Biochemist: The starting design is a 63-residue minibinder against a fucose binding protein from Marinomonas, possibly just one domain of it. How does it sit?

Target: MLYNIPSLITPELLYAMRAMGHGDELLITDANFPATSHGQECIRLSGVNSSEALAAILTLLPIDTFVDNPFITMEVVDQPDITPPTVQHFAQIIKEETAFRSSPVGLERFEFYERAKKAFVIIQTSDIRPYANIIIKKGVINHAN

Starting binder: HMSPAEAIDELASRYLRREDQVEEATAGMPGEEREQAVRFAKRRIREEGLQALKELLEALNSQ

The predicted pose of the binder on its target:
């Protein structure tokens, strides 16, 4: 941390994360997500995948502890009980970088897109893996962190 | 002493506070003129903030 601010943490990303209010949501997406269709700020990170972006963002972004489900992913279409490898990796990163111990909650595909329209900022990565999208709800910094 | 994360947070919050002050400084202007003035001022403040953050990151990485 002191020696290693990840290079993907750009001035634009820092400014956006600091501008987020408590309870605002940040969306990390794959390369194919329609990030600009709804007029939200989109920050594009070339050369990284969604897992790398998630790990870096979680070193800085406080997570909302007032909700049970601050991490939201997309369900596998018609197979809500399947956890794809990308979401498994997200869950591992969350355990490594935060105190949160529950798995991300999946939303049906159209519900996920509707929730994504409310994101404060969209971070579009170069990830080409399926289901490489995650919504994160910002919290407040407190001494429990 | 400030950690790198705290220094970044303080710098970004300073510029965001300046953006908020634009709303107060323009409150007496007609609506259309106000909107244009707010957009212009906030864009300038954001550009300054992004440049300051870039310089801070470069300084931190040179240690």
């Amino acid at each position: 941390m002191l020696y290693n601010i990840p290079s993907l943490i750009t001035p634009e990303l820092l400014y956006a994360m600091r501008a987020m209010g408590h309870g605002d949501e940040l969306l990390i997406t794959d390369a194919n997500f329609p990030a600009t269709s709804h007029g939200q700020e989109c920050i594009r990170l070339s050369g990284v995948n969604s897992s790398e972006a998630l790990a870096a963002i979680l070193t800085l972004l406080p997570i909302d502890t007032f909700v049970d489900n601050p991490f939201i992913t997309m369900e596998v279409v018609d197979q809500p009980d399947i956890t794809p490898p990308t979401v498994q990796h997200f869950a591992q990163i969350i355990k490594e970088e935060t105190a949160f111990r529950s798995s991300p909650v999946g939303l049906e595909r159209f519900e996920f897109y509707e929730r994504a329209k409310k994101a404060f900022v969209i971070i579009q990565t170069s990830d080409i893996r399926p289901y490489a999208n995650i919504i994160i709800k910002k919290g407040v910094i407190n001494h429990a962190n | 002493h400030m950690s790198p994360a705290e220094a970044i947070d303080e710098l970004a919050s300073r510029y965001l506070r300046r953006e908020d002050q634009v709303e107060e400084a323009t409150a007496g202007m007609p609506g259309e003129e106000r909107e244009q003035a707010v957009r212009f001022a906030k864009r300038r403040i954001r550009e300054e903030g992004l440049q300051a953050l870039k310089e801070l990151l470069e300084a931190l990485n040179s240690q």

Structural biologist: All structures and binding effects here come from computation, not experiment. Two binder helices lie against the target's N-terminal region. The first reaches target Leu2, Leu14, Tyr15, Arg18 and Ala19, with binder Asp9 forming a salt bridge to Arg18. The second lays leucines around target Pro11 and pairs binder Arg46 with target Glu41.

Biochemist: The first step is Leu57Ile/Leu60Gly. Binder Leu57 rests on target Ile5, Pro11 and Leu14, while Leu60 grazes Ile5. What happens?

Structural biologist: A large predicted loss, with no reliable placement of the binder. Glycine and beta-branched isoleucine both suit helices less than leucine, which may unsettle the second helix.

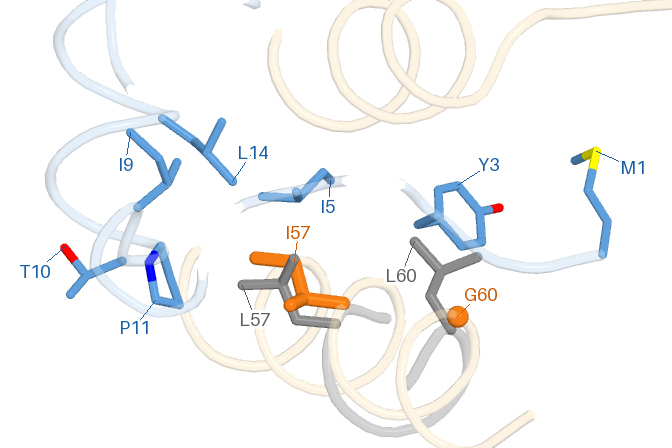
Leu57Ile/Leu60Gly near target Ile5, Pro11 and Leu14, with old side chains gray, new ones orange and target residues blue. Throughout, dashed lines are the polar contacts of just the one model drawn; the text goes by what most predictions agree on, which may be fewer bonds.

Biochemist: What about Leu16Met/Glu19His? Binder Leu16 contacts target Tyr15, Arg18 and Ala19, and Glu19 hydrogen-bonds to that tyrosine.

Structural biologist: This is expected to reduce affinity sharply. The binding arrangement becomes uncertain, so contacts offer no explanation.

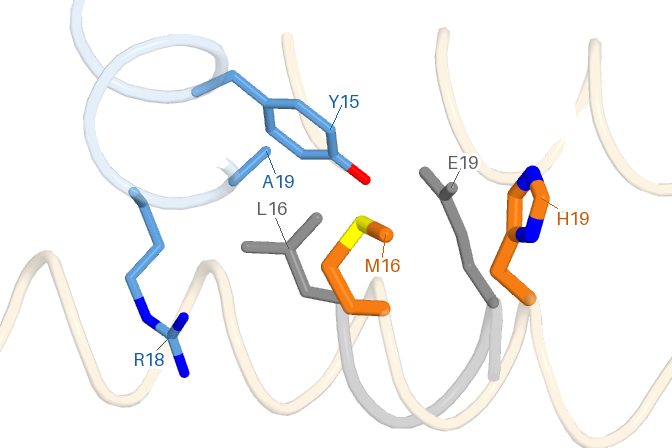
Leu16Met/Glu19His beside target Tyr15, Arg18 and Ala19.

Biochemist: And Glu19His/Arg39Ser/Leu50Val? Binder Glu19 holds target Tyr15, Arg39 has no lasting partner, and Leu50 covers target Pro11, Glu12 and Tyr15.

Structural biologist: A predicted loss. Val50 keeps those neighbors and Ser39 stays uninvolved, but His19 only brushes the tyrosine. The missing hydrogen bond may matter.

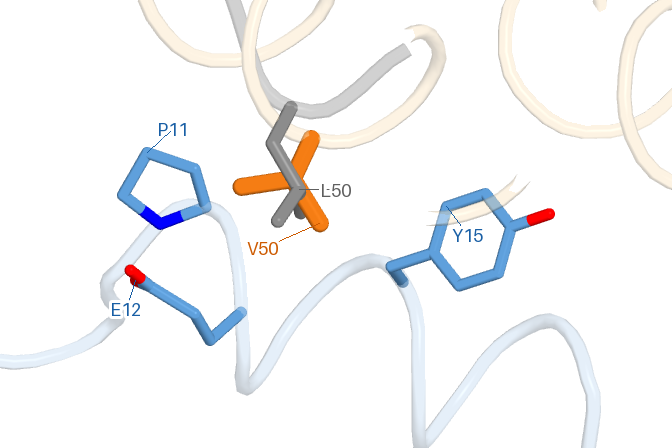
Leu50Val against target Pro11, Glu12 and Tyr15.

Biochemist: Suppose it is just Glu19His/Leu50Val, replacing the same two neighbors of target Tyr15?

Structural biologist: That too is predicted to be damaging, so Arg39Ser is not needed for the loss. Val50 keeps its contacts, and His19 again misses the hydrogen bond. Binder Ser13 gains one to target Arg18, apparently without compensating.

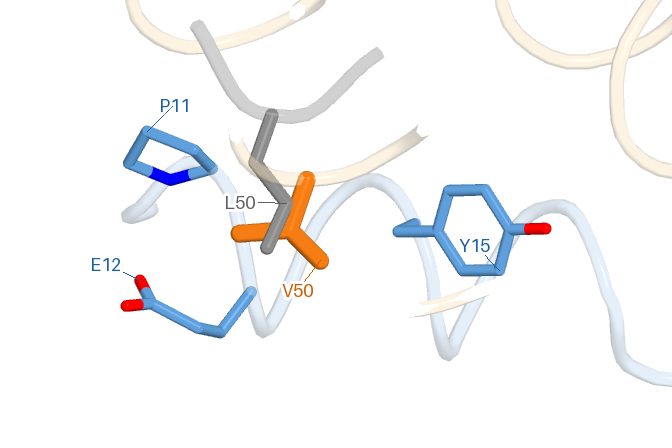
Leu50Val with target Pro11, Glu12 and Tyr15.

Biochemist: Next is Asp9Glu/Leu16Met/Lys54Arg. Binder Asp9 and Leu16 both meet target Arg18, and Lys54 skims target Pro11.

Structural biologist: The predicted loss is large, and no dependable pose emerges. The swaps are chemically conservative, and the cause is unclear.

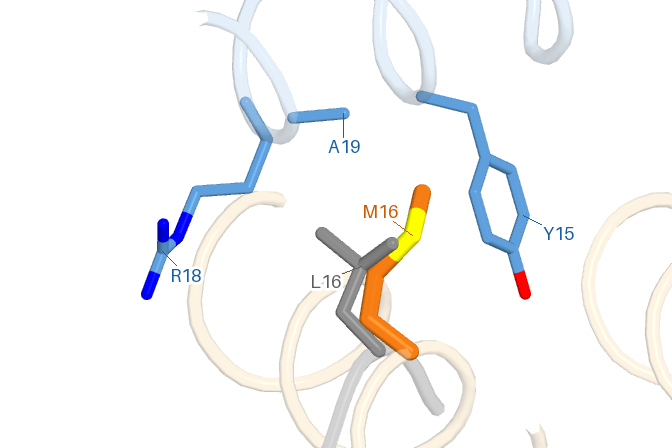
Leu16Met beside target Tyr15, Arg18 and Ala19.

Biochemist: How about Ala12Leu/Leu50Val/Leu57Met? Binder Ala12 touches target Arg18, while both leucines lie around target Pro11.

Structural biologist: This is expected to enhance affinity and becomes the running best. Leu12 spans target Tyr15 and Arg18, Val50 keeps its neighbors, and Met57 meets target Leu2 and Pro11. Binder Pro4 and Ile8 lose contacts, but Leu53 gains target Leu14. Fuller cover of the tyrosine may help, though no swap is isolated.

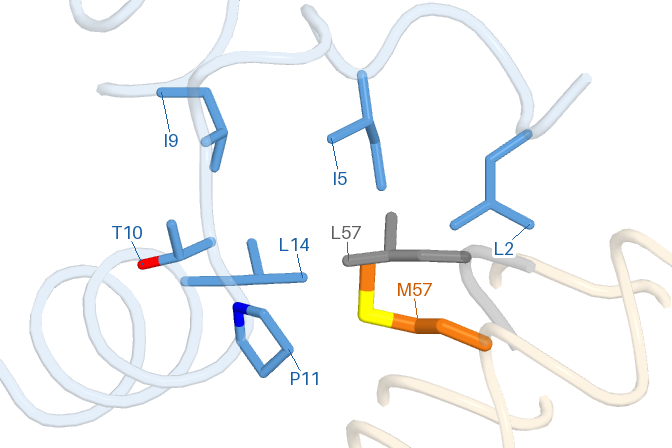
Leu57Met among target Leu2, Ile5, Pro11 and Leu14.

Biochemist: From there, Ile45Val/Arg46Glu/Met57Trp? Binder Ile45 grazes target Tyr15, Arg46 bridges to target Glu41, and Met57 sits on target Leu2 and Pro11.

Structural biologist: Predicted to be very damaging. Val45 changes little and Trp57 touches more of the target, but Glu46 puts a negative charge beside target Glu41. Repulsion replacing attraction is the likeliest cause.

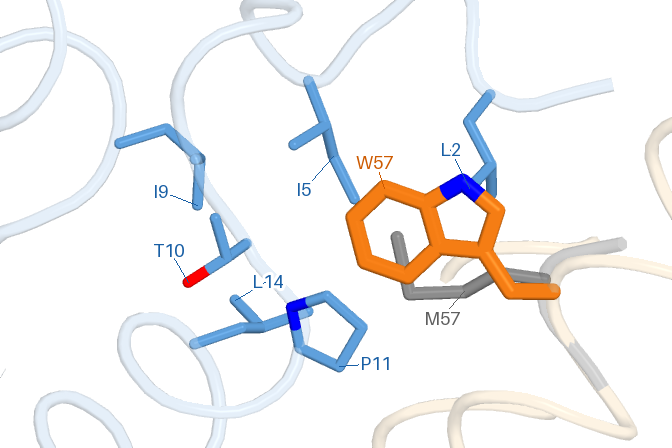
Met57Trp among target Leu2, Ile5, Pro11 and Leu14.

Biochemist: Now Ser13Asp/Leu16Met. Binder Ser13 hydrogen-bonds to target Arg18, and Leu16 lies across target Tyr15, Arg18 and Ala19.

Structural biologist: A predicted gain, and both swaps join the running best. Asp13 forms a salt bridge with the arginine, while Met16 keeps leucine's neighbors. The charge pairing plausibly helps. Met16 appeared in earlier losses, so its effect may depend on its surroundings.

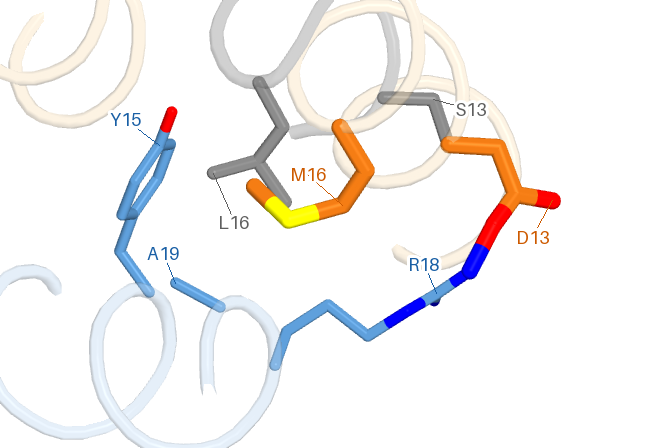
Ser13Asp/Leu16Met beside target Tyr15, Arg18 and Ala19.

Biochemist: What of Asp9Glu/Tyr15Gln/Arg46Ile? Binder Asp9 pairs with target Arg18, binder Tyr15 leans on the target's own Tyr15, and Arg46 pairs with target Glu41.

Structural biologist: It is expected to reduce affinity. Gln15 and Ile46 both touch the target tyrosine, but Glu9 has no consistent partner and isoleucine cannot pair with glutamate. The lost salt bridges probably contribute.

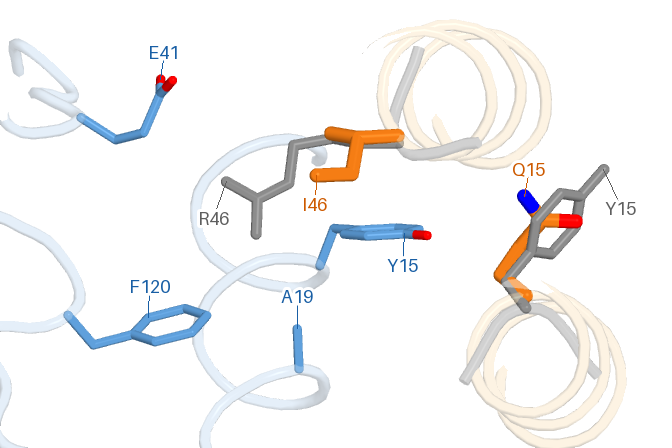
Tyr15Gln/Arg46Ile near target Tyr15, Ala19 and Glu41.

Biochemist: And Leu53Ala/Met57Phe? Binder Leu53 covers target Pro11, Leu14 and Tyr15, and Met57 now contacts target Leu2, Pro11 and Leu14.

Structural biologist: A large predicted loss. Phe57 keeps methionine's partners, but Ala53 hardly reaches the proline. Shortening that side chain probably leaves a gap in the hydrophobic center.

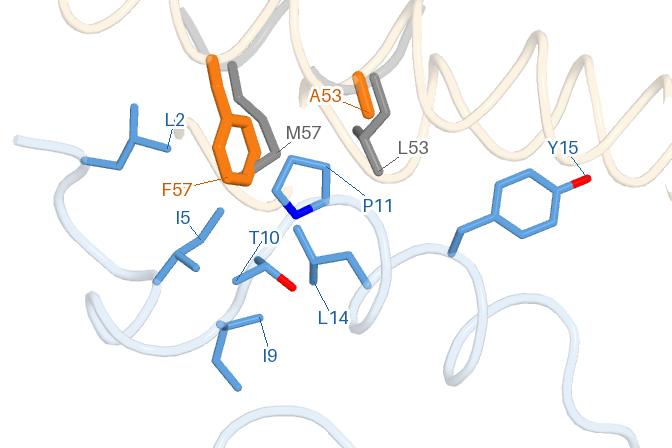
Leu53Ala/Met57Phe near target Leu2, Pro11, Leu14 and Tyr15.

Biochemist: Take Ala5Ile/Met57Trp. Binder Ala5 skims target Tyr3, and Met57 occupies the patch around target Pro11.

Structural biologist: The pair is predicted to be damaging. Ile5 meets target Asn4 and Ile5, and Trp57 trades target Leu14 for Ile5. The added contacts don't explain the loss, though a rigid ring may fit less well than flexible methionine.

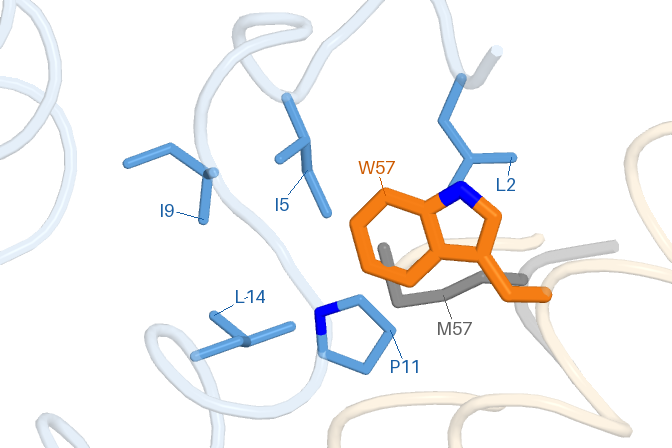
Met57Trp near target Leu2, Ile5, Pro11 and Leu14.

Biochemist: Then Lys54Glu/Met57Lys/Asn61Met? Binder Lys54 and Met57 rest on target Pro11, and Asn61 hydrogen-bonds to the backbone of target Met1.

Structural biologist: A predicted loss. Glu54 still touches the proline, but Lys57 retains only target Leu2, and Met61 loses the hydrogen bond. Charged lysine likely suits this greasy patch poorly.

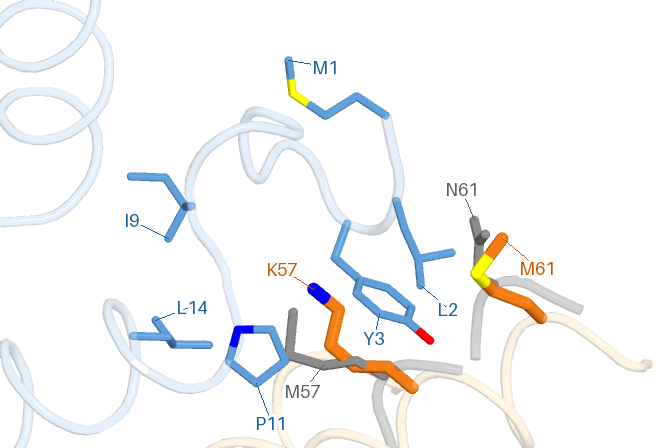
Met57Lys/Asn61Met near target Met1, Leu2, Pro11 and Leu14.

Biochemist: How does Met16Tyr/Val50Leu/Asn61Ile fare? Binder Met16 and Val50 flank target Tyr15, and Asn61 holds the target's backbone.

Structural biologist: Affinity is expected to fall steeply, and the binder's position is uncertain. Tyr16 might crowd the interface, and isoleucine's side chain cannot hydrogen-bond, but both reasons are conjecture.

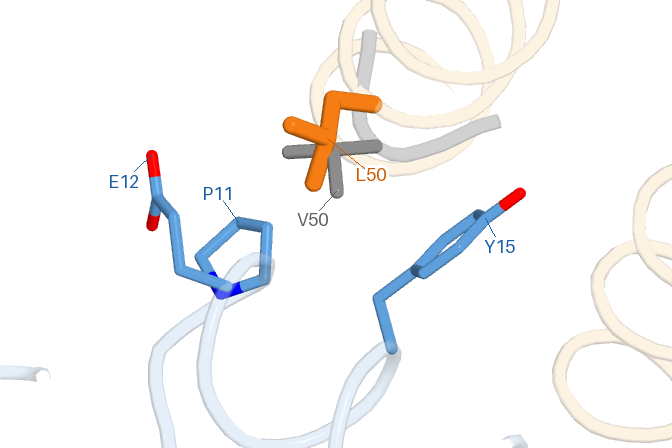
Val50Leu beside target Pro11, Glu12 and Tyr15.

Biochemist: Consider Asp13Ser/Val50Lys/Leu53Thr. Binder Asp13 pairs with target Arg18, while Val50 and Leu53 share target Pro11 and Tyr15.

Structural biologist: Predicted to be severely damaging. Ser13 offers only a hydrogen bond. Lys50 leaves the proline and pairs with target Glu41, whose bridge to binder Arg46 disappears. Thr53 keeps just the proline. Polar groups here probably sacrifice valuable nonpolar packing.

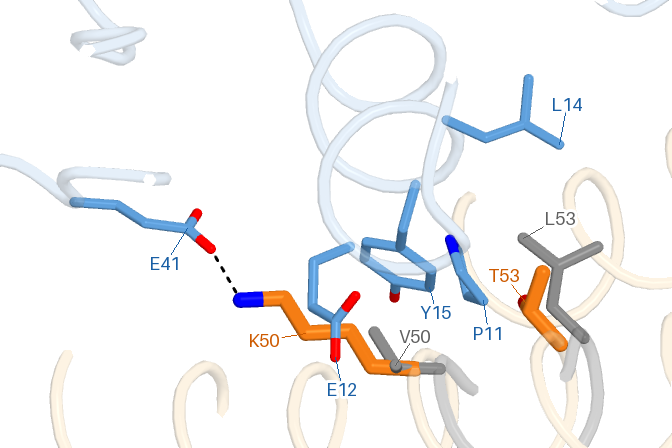
Val50Lys/Leu53Thr near target Pro11, Leu14, Tyr15 and Glu41.

Biochemist: What about Val50Phe/Leu53Met, at those same positions over target Pro11 and Tyr15?

Structural biologist: A large predicted loss, without a trustworthy pose. Both swaps stay hydrophobic, so shape may be the problem, perhaps too much bulk at binder position 50.

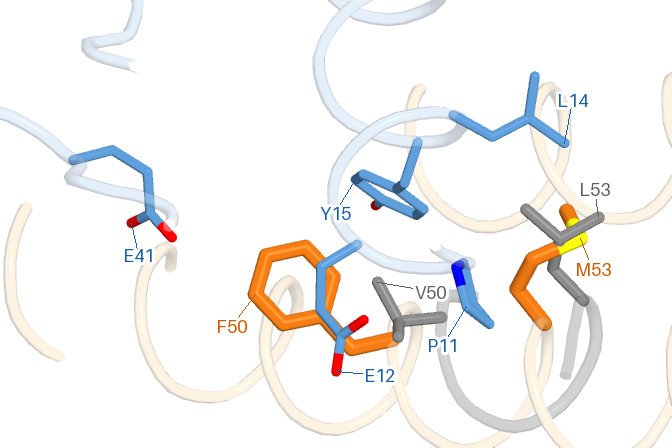
Val50Phe/Leu53Met near target Pro11, Glu12, Leu14 and Tyr15.

Biochemist: And Glu19His/Lys54Arg? Binder Glu19 hydrogen-bonds to target Tyr15, and Lys54 lies against target Pro11.

Structural biologist: This is predicted to be advantageous, so the running best takes both. Arg54 keeps the proline and adds a salt bridge to target Glu12, a plausible source of the gain. His19 preserves the hydrogen bond here, unlike in the starting background.

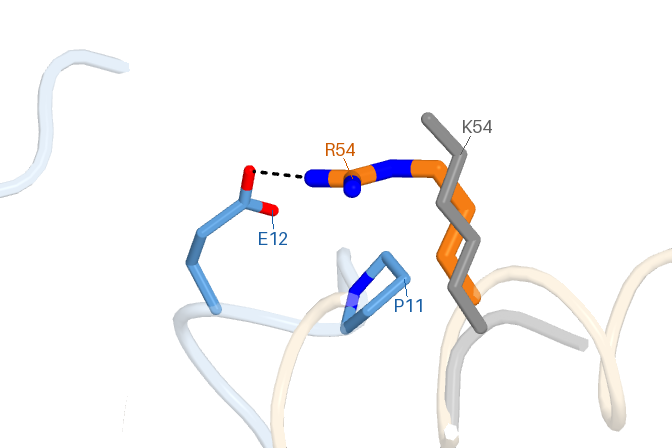
Lys54Arg beside target Pro11 and Glu12.

Biochemist: Next, Val50Leu/Met57Tyr. Binder Val50 touches target Pro11, Glu12 and Tyr15, and Met57 touches target Leu2 and Pro11.

Structural biologist: That is expected to reduce affinity. Tyr57 adds contacts, including a hydrogen bond to the backbone of target Ile9, but Leu50 loses the proline and binder Leu53 loses target Tyr15. The larger side chains may shift the helix off its seat.

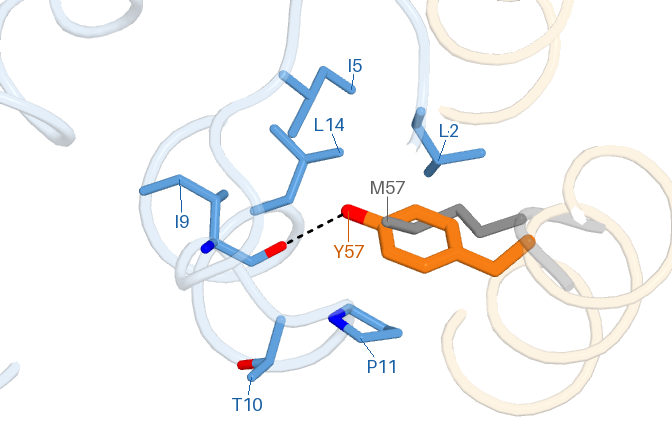
Met57Tyr among target Leu2, Ile9, Pro11 and Leu14.

Biochemist: What about Leu12Ile/Asp13Gln? Binder Leu12 spans target Tyr15 and Arg18, and Asp13 pairs with that arginine.

Structural biologist: A large predicted loss. Ile12 keeps both neighbors, but neutral Gln13 scarcely meets the arginine. Binder Met16 also loses that residue, and His19 loses its hydrogen bond. Removing the charge may loosen the first helix's hold.

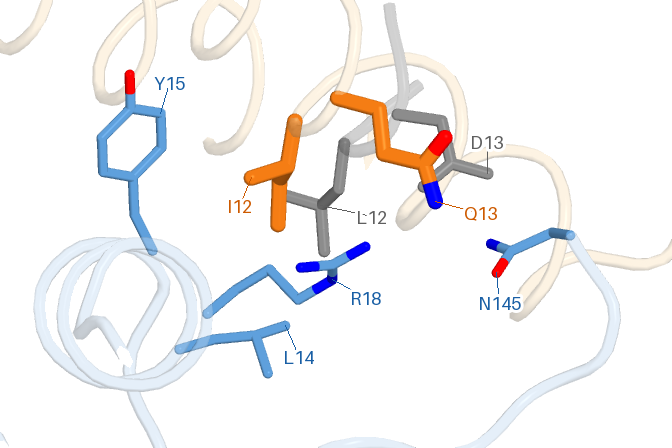
Leu12Ile/Asp13Gln near target Leu14, Tyr15 and Arg18.

Biochemist: Which design comes out best overall?

Structural biologist: The one carrying Ala12Leu/Ser13Asp/Leu16Met/Glu19His/Leu50Val/Lys54Arg/Leu57Met. It shows a large predicted gain over the start, with a confidently modelled interface.

Final binder: HMSPAEAIDELLDRYMRRHDQVEEATAGMPGEEREQAVRFAKRRIREEGVQALRELMEALNSQ

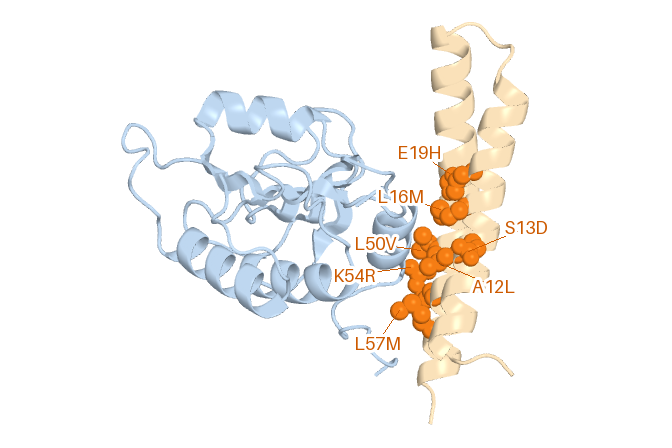
The whole final complex, with the target pale blue, the binder pale orange and side chains that differ from the start as orange spheres.

Biochemist: So what does this target want from a binder?

Structural biologist: The predictions favor nonpolar cover over target Pro11, Leu14 and Tyr15, edged with complementary charges. On the binder, that means compact Val50, Leu53 and flexible Met57 around the proline, with Leu12 and Met16 spanning the tyrosine and target Arg18. Binder Asp13 pairs with that arginine, Arg46 with target Glu41, and Arg54 with target Glu12. Binder His19 hydrogen-bonds to target Tyr15, and Asn61 to the target's N-terminal backbone.

Since the swaps came in groups, individual roles remain inferences. Still, the predictions argue against an acid at binder position 46, removing the charge at 13, small or polar residues at 53, bulk or charge at 50, and aromatic rings or lysine at 57.